Target, the amylovoran biosynthesis protein AmsE from Bacteroidia (possibly one domain of it): MKYSVLLSVYKKEQPVFFQQSLDSIFNQTLLPDEIVLVKDGPLTDDLERIIANFSIQFSRLKIITLSINQGLGKALNEGLSHCTFELVARMDTDDIAKRNRFEKQIDVFQKMPEVDVVGAWVDEFEDNCNNVISTRRLPEHHKDIYKFAQMRNPINHPVVMFRKSAVLAAGGYRHFPLLEDYYLWVRMLNTGAKFYNIQESLLYFRFSTAMLKRRGGWTYAVNELKFHCEMWKMHFISLGVLVKSTPIHFVIRLLPNYLRLVFYRKFLRD

Starting binder, an 80-residue minibinder: DDDDFDFDDIDLSKEELLILLIIMMASFVKFVRNGGSDDFDEDDPESGYKGEYYESDSDEDFEIMLLVMIMLLILILEKQ

Co-folded model of the target and the binder:
Amino acid sequence: MKYSVLLSVYKKEQPVFFQQSLDSIFNQTLLPDEIVLVKDGPLTDDLERIIANFSIQFSRLKIITLSINQGLGKALNEGLSHCTFELVARMDTDDIAKRNRFEKQIDVFQKMPEVDVVGAWVDEFEDNCNNVISTRRLPEHHKDIYKFAQMRNPINHPVVMFRKSAVLAAGGYRHFPLLEDYYLWVRMLNTGAKFYNIQESLLYFRFSTAMLKRRGGWTYAVNELKFHCEMWKMHFISLGVLVKSTPIHFVIRLLPNYLRLVFYRKFLRD
Amino acid sequence: DDDDFDFDDIDLSKEELLILLIIMMASFVKFVRNGGSDDFDEDDPESGYKGEYYESDSDEDFEIMLLVMIMLLILILEKQ
């Protein structure tokens, strides 16, 4: 089965990270048939140099240029319209794909032709990929993914491979701050798309302390509550689920990390 | 690891829900005292990328506080 790799790069990307990401694609056991790279606004000279060198090494590179930064969702929608193949592997420009990632994801599509979205786990690392600080694990099968999606993001976006037609049938990426990927998954689940998560880590996800700060506080909790309300409006979750789970989830997002751990030990790890 | 918190089997007592209500109210007061922003904001968020930051619509914050308070009170009243 043939597949496209889709990336979007913007001016703030670190050249060393971008080089490592491209190298990880080039070193795959099953090479992509196409790479679609969106330049999301003007880039630095160093990033342009890396792209120029990569285009010499990989002849099936498509470069799509946006004159101004549009944001990841709009950039990915533009890139999707230029993907030749039905299967699309998505990748951030600062992560490192494990050597057999694409081969394993393609194998799932071959063995399970009803599946539209294939995710996996990711190893979160700091500094270099030998320093894995955590692994983000997700449920394997569609029924468990559907239940999980009612209150938590069911797919690691940086390691996803999906059917382009299934994404387009759900309307593609649509704006929802910080939750655009989760919003896509919910819309796809509502259109009847089938999901599977490979039960191993297939990507090293680059992690920073700034990302922790953005996932907490009043502003993030409000955004997440608005998203829960949207899921209720879409009939993805019931009113009972909304009223029971949302306020508890909201307040726990406001806790500092040490109080959150105390909460976990007292109420969930009996 | 905190991102993997599972709410499926959580069942809080009346006292625990009251503690959450107090925490929510204190967090809202702190947020208002900070001029309607969190303690640490980035000035130039770029949508969807890892460096992205979300800005709150401050006109809705009071309404959201009331909504969460009402939902918590409903849950407290169910614990008879």

Everything said here about structure and binding comes from computation; nothing was measured.

## Leu20 to Met

Leu20 sat in the binder's first helix, where it packed against Ile248, Val251 and Phe263 of the target. The mutation exchanged one hydrophobic side chain for another of similar size but greater flexibility.

As a result of Leu20 to Met, predicted affinity increased, and the mutant became the working design. Met20 kept Ile248 and Val251 and exchanged Phe263 for Ile252. Elsewhere, the binder's Asp6 gained a salt bridge with the target's Arg152, while Asp44 and Glu46 lost contacts with Lys12 and Tyr10. A flexible, nonpolar side chain probably suits this greasy surface, though the contacts alone do not settle the matter.

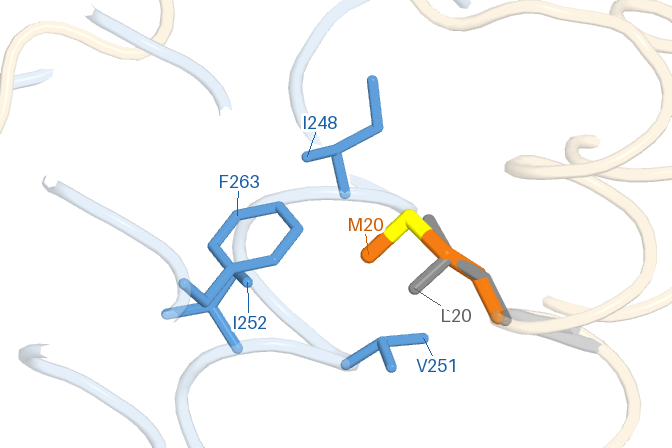
Leu20 to Met in close-up, with the old side chain in gray, the new one in orange and the target's Ile248, Val251, Ile252 and Phe263 in blue. These views use one predicted model apiece and draw its polar contacts as dashes; the text goes by what most predictions agree on, which may be fewer bonds.

## Phe28 to Met and Met71 to Tyr

This mutant carried two mutations. Phe28, in the first helix, packed on the target's Trp218. Met71, in the third helix, packed on Val243 and Pro247.

Logged Phe28 to Met with Met71 to Tyr. Predicted affinity for the target: much worsened. The working design stayed as it was. The model could not place the mutant reliably on the target, so no new contacts can be described. Phe28 to Met removed an aromatic ring that had faced Trp218, which may have contributed, but the pair does not show which mutation did the harm.

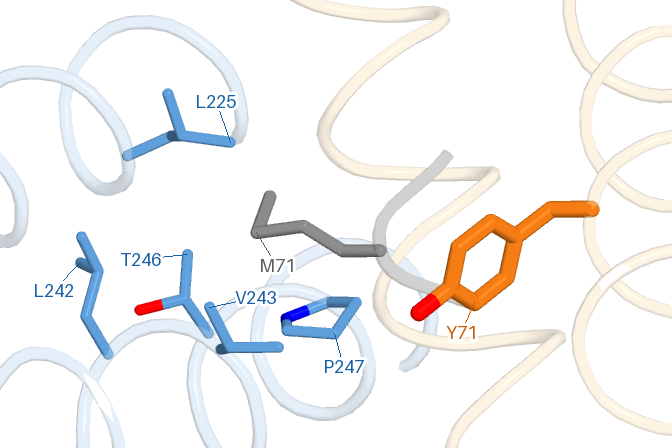
Met71 to Tyr, with the variant laid onto the earlier design's pose near the target's Leu225, Leu242, Val243, Thr246 and Pro247.

## Phe31 to Ala and Ser47 to Asp

Phe31 lay one helical turn beyond Phe28 and also packed on the target's Trp218. Ser47, in the second helix, hydrogen-bonded through its backbone to the backbone of Leu72 on the target.

Relative to the working design, Phe31 to Ala with Ser47 to Asp made a poorer predicted binder of the target, and the pair was not carried forward. No dependable pose was found. Alanine is much smaller than phenylalanine and could not have filled the same space against Trp218, a likely part of the loss. The effect of Asp47 remains unseparated.

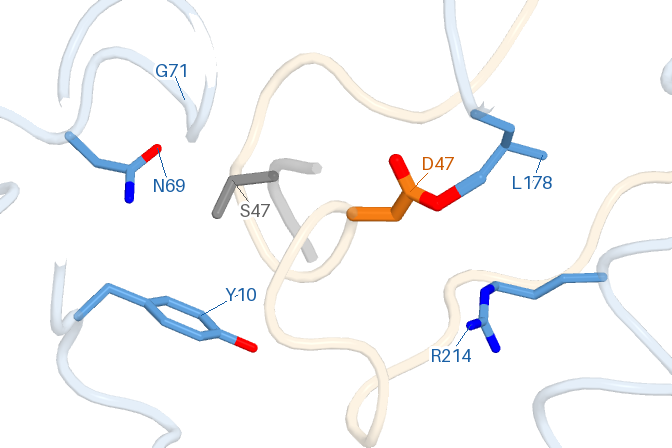
Ser47 to Asp in close-up, with the target's Tyr10, Asn69, Gly71, Leu178 and Arg214.

## Gly48 to Glu

Gly48, in the second helix, had only a marginal contact with the target's Leu72. The mutation placed an acidic side chain where there had been none.

Introducing Gly48 to Glu was predicted to raise binding to the target, and the mutant became the new working design. Glu48 packed on the target's Lys12 and formed a salt bridge with it. The binder's Asp44 gained packing on Ala210, while Tyr49 lost its packing on Gly71. The likely reason for the gain is simple charge pairing: an acid now met a lysine that the glycine had left unanswered.

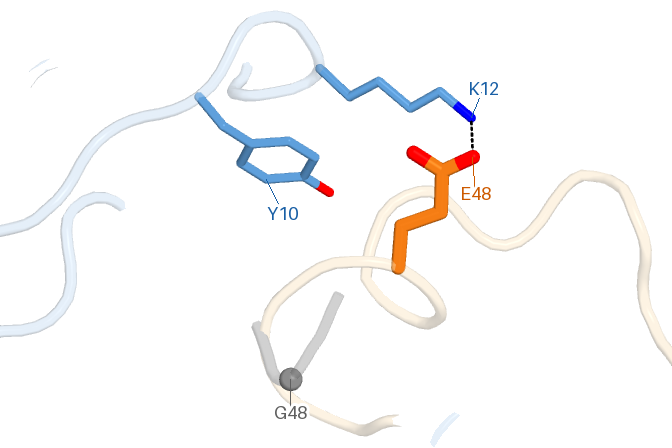
Gly48 to Glu, with the old binder laid onto the new pose beside the target's Tyr10 and Lys12.

## Phe40 to Trp, Tyr49 to Lys and Glu52 to Pro

Three mutations came together. Phe40, in a loop, had no steady contact with the target. Tyr49, in the second helix, hydrogen-bonded to Ser8 through its side chain and packed on Ser8, Tyr10, Asp40 and Leu72. Glu52, in the next loop, hydrogen-bonded to His175 and packed on His175 and Pro177.

As a result of these three mutations, predicted affinity decreased, and the working design was kept. Trp40 made only a glancing contact with Leu178, Lys49 kept only Leu72, and Pro52 touched nothing steadily. Asp44 also lost Ala210. Proline cannot replace the polar, charged side chain of Glu52, which may explain part of the loss, but the three effects cannot be divided here.

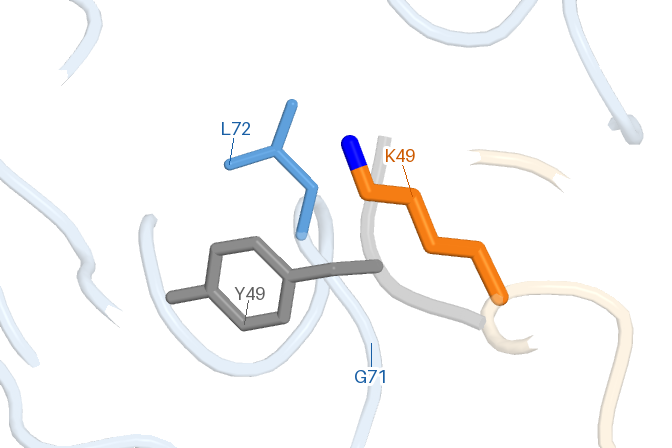
Tyr49 to Lys, with the old binder laid onto the new pose near the target's Gly71 and Leu72.

## Asp38 to Asn, Glu48 to Arg and Leu72 to Lys

Asp38, in the loop after the first helix, packed on the target's Gly217 and Trp218 and hydrogen-bonded to Thr219 and to the backbone of Trp218 and Thr219. Glu48 held its salt bridge with Lys12. The binder's Leu72, in the third helix, packed on Pro247.

Logged Asp38 to Asn, Glu48 to Arg and Leu72 to Lys. Predicted affinity for the target: much worsened. None was carried forward, and no trustworthy pose emerged. Each mutation removed a negative charge or added a positive one, a poor match for a target surface rich in lysine and arginine. That is a plausible shared cause, not a verdict on any single position.

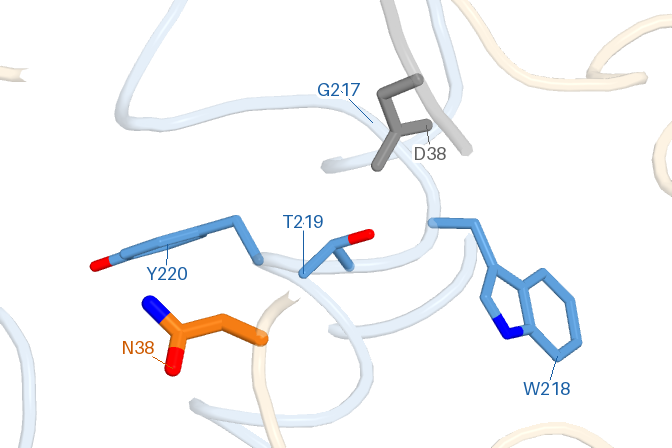
Asp38 to Asn, with the variant laid onto the earlier design's pose near the target's Gly217, Trp218, Thr219 and Tyr220.

## Asp41 to Ser, Gly51 to Pro and Glu60 to Pro

Asp41 and Gly51, both in loops, made only slight contacts, with the target's Ala210 and Leu178 respectively. Glu60, in the third helix, formed a salt bridge with Lys226.

Relative to the working design, this triple mutant was a far poorer predicted binder of the target, and the working design stood. Its placement was too uncertain to read contacts from. Proline at position 60 removed the acid that had paired with Lys226, and proline is also generally unwelcome within a helix. Either effect could have contributed, but the mutations were not tested apart.

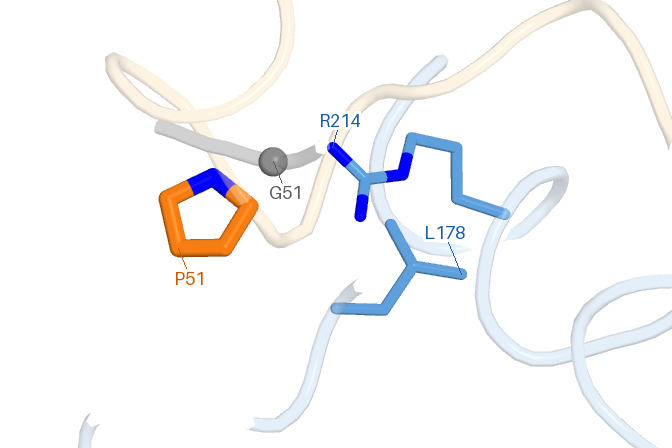
Gly51 to Pro in close-up, with the target's Leu178 and Arg214.

## Asp8 to Ala and Tyr49 to Lys

Asp8, in the binder's N-terminal loop, had no steady contact with the target. Tyr49 still had its hydrogen bonds to Ser8 and its packing on Ser8, Tyr10, Asp40 and Leu72.

Introducing Asp8 to Ala with Tyr49 to Lys was predicted to leave binding to the target about where it was, and the working design was retained. Ala8 brushed against Lys244, Lys49 packed only on Tyr10, and Asp44 lost Ala210. The contacts at position 49 shrank without a matching predicted cost, which they do not explain.

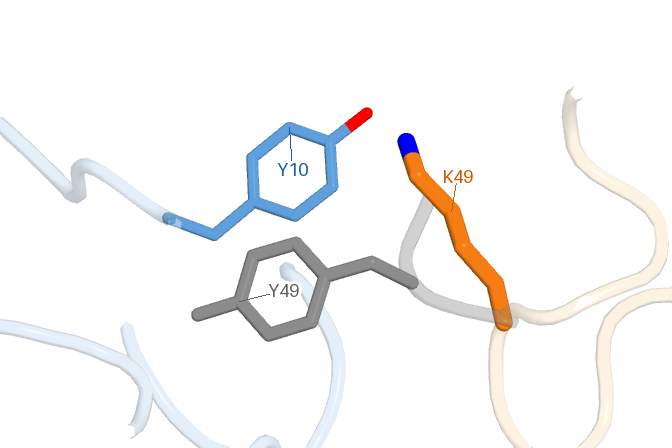
Tyr49 to Lys, with the old binder laid onto the new pose beside the target's Tyr10.

## Phe28 to Tyr and Phe40 to Trp

Phe28 packed on the target's Trp218, while Phe40 had no steady partner. Both mutations exchanged one aromatic side chain for another.

As a result of Phe28 to Tyr with Phe40 to Trp, predicted affinity increased, and both entered the working design. Tyr28 still packed on Trp218, and Trp40 still had no steady contact. The contacts therefore do not explain the gain or show which mutation supplied it. They do suggest that an aromatic ring at position 28 remained compatible with Trp218.

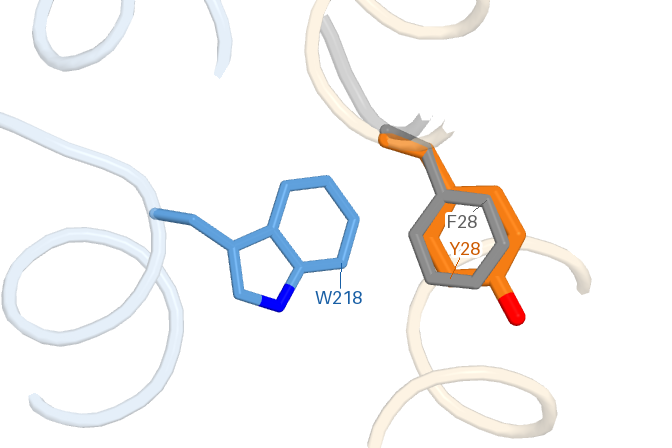
Phe28 to Tyr in close-up, with the target's Trp218.

## Asp38 to Gly

Asp38 retained its packing on Gly217 and Trp218 and its hydrogen bonds to Thr219 and to the backbone of Trp218 and Thr219. Glycine was now tested at this position alone.

Logged Asp38 to Gly. Predicted affinity for the target: worsened. The working design kept its aspartate. Gly38 had no steady contact with the target, and new packing by Leu12 on Phe263 and by Asp44 on Arg214 did not make up the difference. With no side chain to hydrogen-bond, glycine probably gave up what Asp38 had supplied.

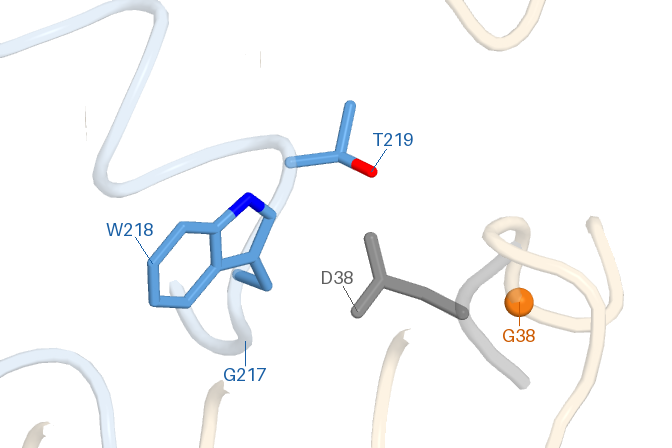
Asp38 to Gly in close-up, with the target's Gly217, Trp218 and Thr219.

## Asp1 to Ser, Asp2 to Phe and Leu12 to Trp

These mutations all fell in the N-terminal loop. Asp1 formed a salt bridge with Arg215, Asp2 only grazed Leu212, and Leu12 packed on Ile248.

Relative to the working design, this triple mutant was a better predicted binder of the target, and all three mutations were carried forward. Ser1 hydrogen-bonded through its backbone to Tyr264, Phe2 packed on Ile252 and Arg260, and Trp12 stayed on Ile248. Asp8 gained hydrogen bonds to Ser245 and His249, and Glu16 a salt bridge with Lys266. Ile10 and Met24 each lost a contact. Added hydrophobic surface at Phe2 is a reasonable contributor, but the credit belongs to the group.

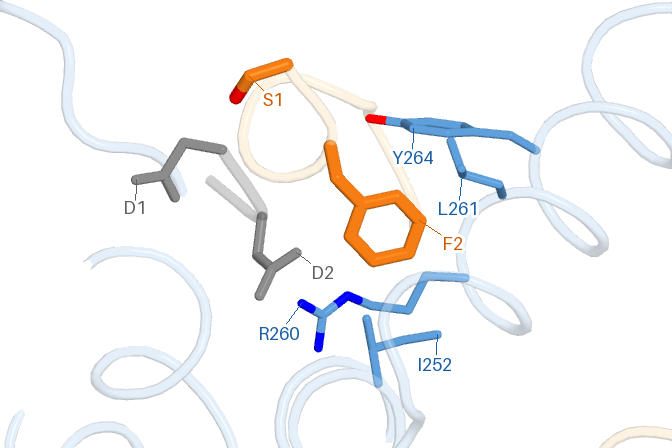
Asp2 to Phe and Asp1 to Ser, with the old binder laid onto the new pose near the target's Ile252, Arg260, Leu261 and Tyr264.

## Phe31 to Val

Phe31 still packed on the target's Trp218. This mutant tested a smaller, branched hydrophobic residue there, with no other mutation.

Introducing Phe31 to Val was predicted to lower binding to the target, and phenylalanine was retained. Val31 still reached Trp218, and the third helix gained contacts with Leu225, Val243 and Thr246. However, Phe2 lost Ile252, Asp3 lost its salt bridge with Arg253, and Asp8 lost its hydrogen bond to Ser245. Valine's smaller, nonaromatic side chain probably covered Trp218 less well.

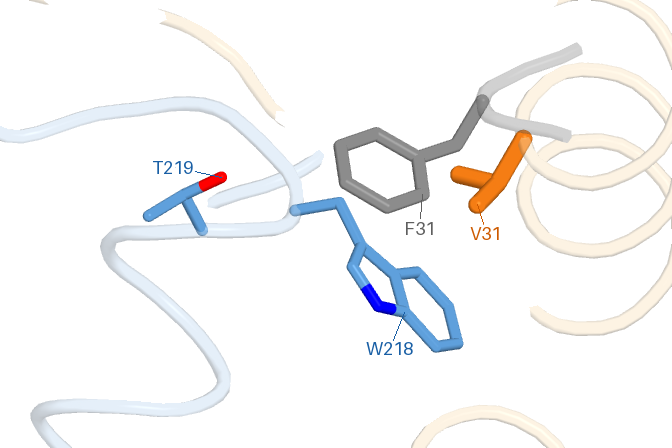
Phe31 to Val in close-up, with the target's Trp218 and Thr219.

## Tyr49 to Lys

Tyr49 had the same hydrogen bonds to Ser8 and packing on Ser8, Tyr10, Asp40 and Leu72 as before. Here lysine was tested alone.

As a result of Tyr49 to Lys, predicted affinity held about level, and the working design was left unchanged. Lys49 packed only on Tyr10. Tyrosine's wider set of contacts therefore seemed to add little predicted advantage, for reasons the contacts do not reveal. This also makes Lys49 a less likely source of the earlier triple mutant's loss, although the surrounding design had since changed.

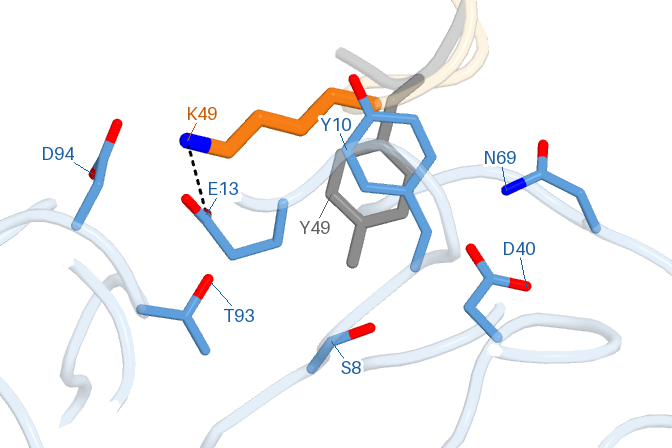
Tyr49 to Lys in close-up, with the target's Ser8, Tyr10, Glu13, Asp40, Asn69, Thr93 and Asp94.

## Tyr28 to Leu

Tyr28 packed on the target's Trp218. Leucine kept the position hydrophobic but removed the ring.

Logged Tyr28 to Leu. Predicted affinity for the target: much worsened. The working design kept tyrosine. Leu28 had no steady contact, and the binder shifted on the target. Trp40 moved onto Trp218, but Phe2 lost Ile252, Asp8 lost Ser245 and Glu16 lost Lys266. Hydrophobicity alone was evidently not enough in the model; an aromatic side chain seems to be what suits Trp218 here.

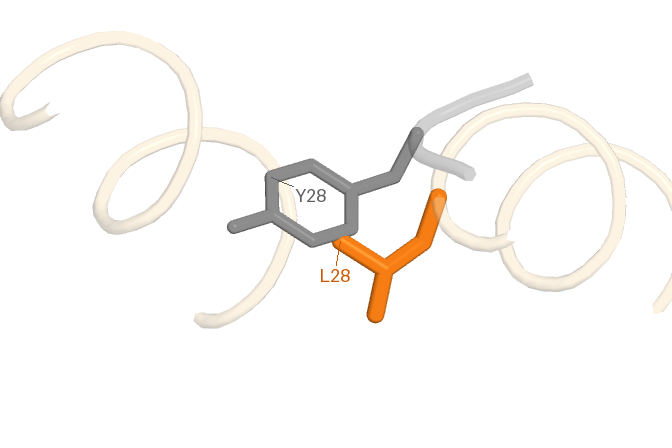
Tyr28 to Leu, with the old binder laid onto the new pose and no target residue close enough to be drawn.

## Asp38 to Ala

Asp38 still packed on Gly217 and Trp218 and hydrogen-bonded to Thr219 and to the backbone of Trp218 and Thr219. Alanine kept a small side chain but removed the acid.

Relative to the working design, Asp38 to Ala made a far poorer predicted binder of the target, and aspartate stayed. Ala38 had no steady contact. Trp40 gained packing on Trp218, but Met24 lost it, Phe2 lost Ile252 and Asp8 lost Ser245. As with glycine, the likely cause was the loss of a polar side chain able to hydrogen-bond.

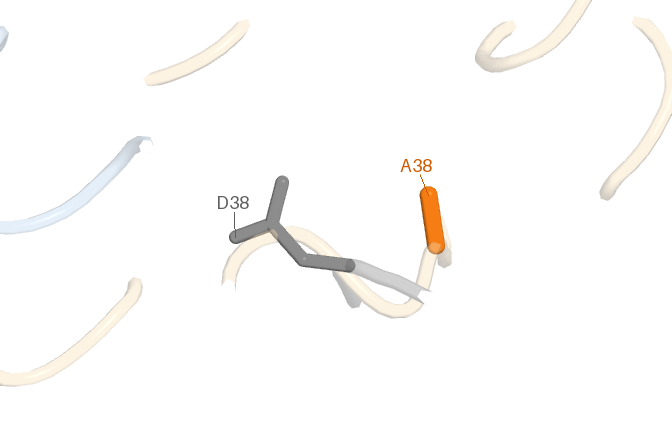
Asp38 to Ala, with the old binder laid onto the new pose and no target residue close enough to be drawn.

## Met65 to Asp

Met65, in the third helix, packed on the target's Trp218. The mutation replaced a nonpolar side chain with a charged one.

Introducing Met65 to Asp was predicted to lower binding to the target sharply, and methionine was retained. The model gave no reliable pose. A charged group is a poor substitute for a hydrophobic one against tryptophan, which probably explains the loss.

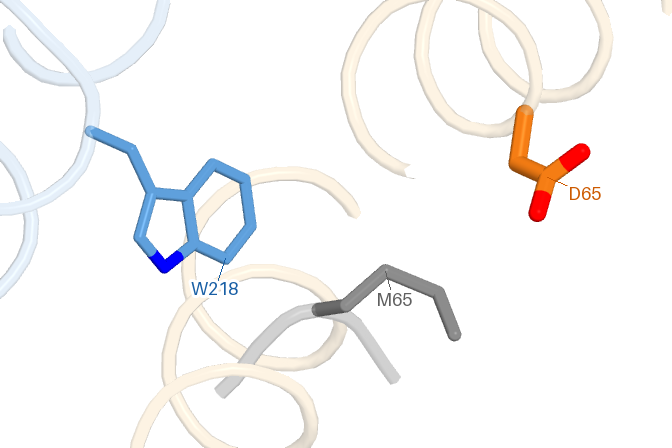
Met65 to Asp, with the variant laid onto the earlier design's pose beside the target's Trp218.

## The final design and what this target wants

The best design combined Asp1 to Ser, Asp2 to Phe, Leu12 to Trp, Leu20 to Met, Phe28 to Tyr, Phe40 to Trp and Gly48 to Glu. It was predicted to bind far better than the starting binder.

Final binder: SFDDFDFDDIDWSKEELLIMLIIMMASYVKFVRNGGSDDWDEDDPESEYKGEYYESDSDEDFEIMLLVMIMLLILILEKQ

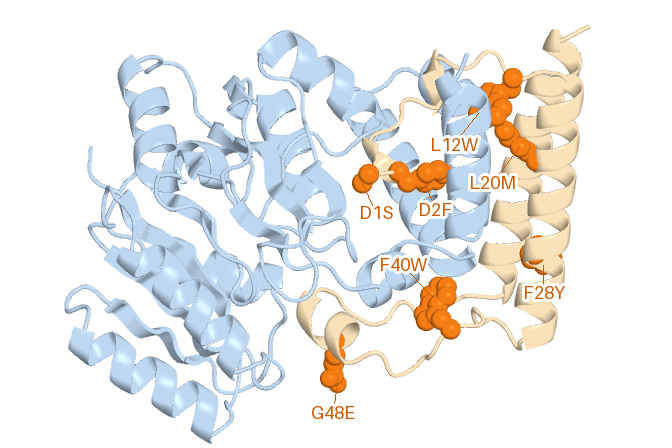
The whole final complex, with the target in pale blue, the binder in pale orange and the side chains that differ from the start as orange spheres.

The predictions favor a binder that covers the target's Trp218 with nonpolar side chains. Position 28 calls for an aromatic residue: tyrosine was accepted, while leucine alone was strongly disfavored. Position 31 favors phenylalanine over the smaller valine, and position 65 favors methionine over aspartate. Beside this patch, Asp38 should stay, since both glycine and alanine lost its hydrogen bonds and scored worse in prediction.

Around Ile248, Val251 and Ile252, hydrophobic side chains are favored. Met20 earned its place alone; Phe2 and Trp12 did so only as part of a group.

The target's basic residues favor acidic partners. Glu48 facing Lys12 is the clearest case, and Glu60 facing Lys226 looks worth keeping, though it was tested only within a group. Position 49 is more tolerant, as lysine there was predicted to bind about as well as tyrosine.

The predictions advise against shrinking or removing the aromatic rings at Trp218, placing a charge in that patch, or losing the acid at position 38. Proline at positions 51, 52 and 60, and added positive charge at 48 and 72, appeared only in mutants that fared worse, so they call for caution rather than a firm rule.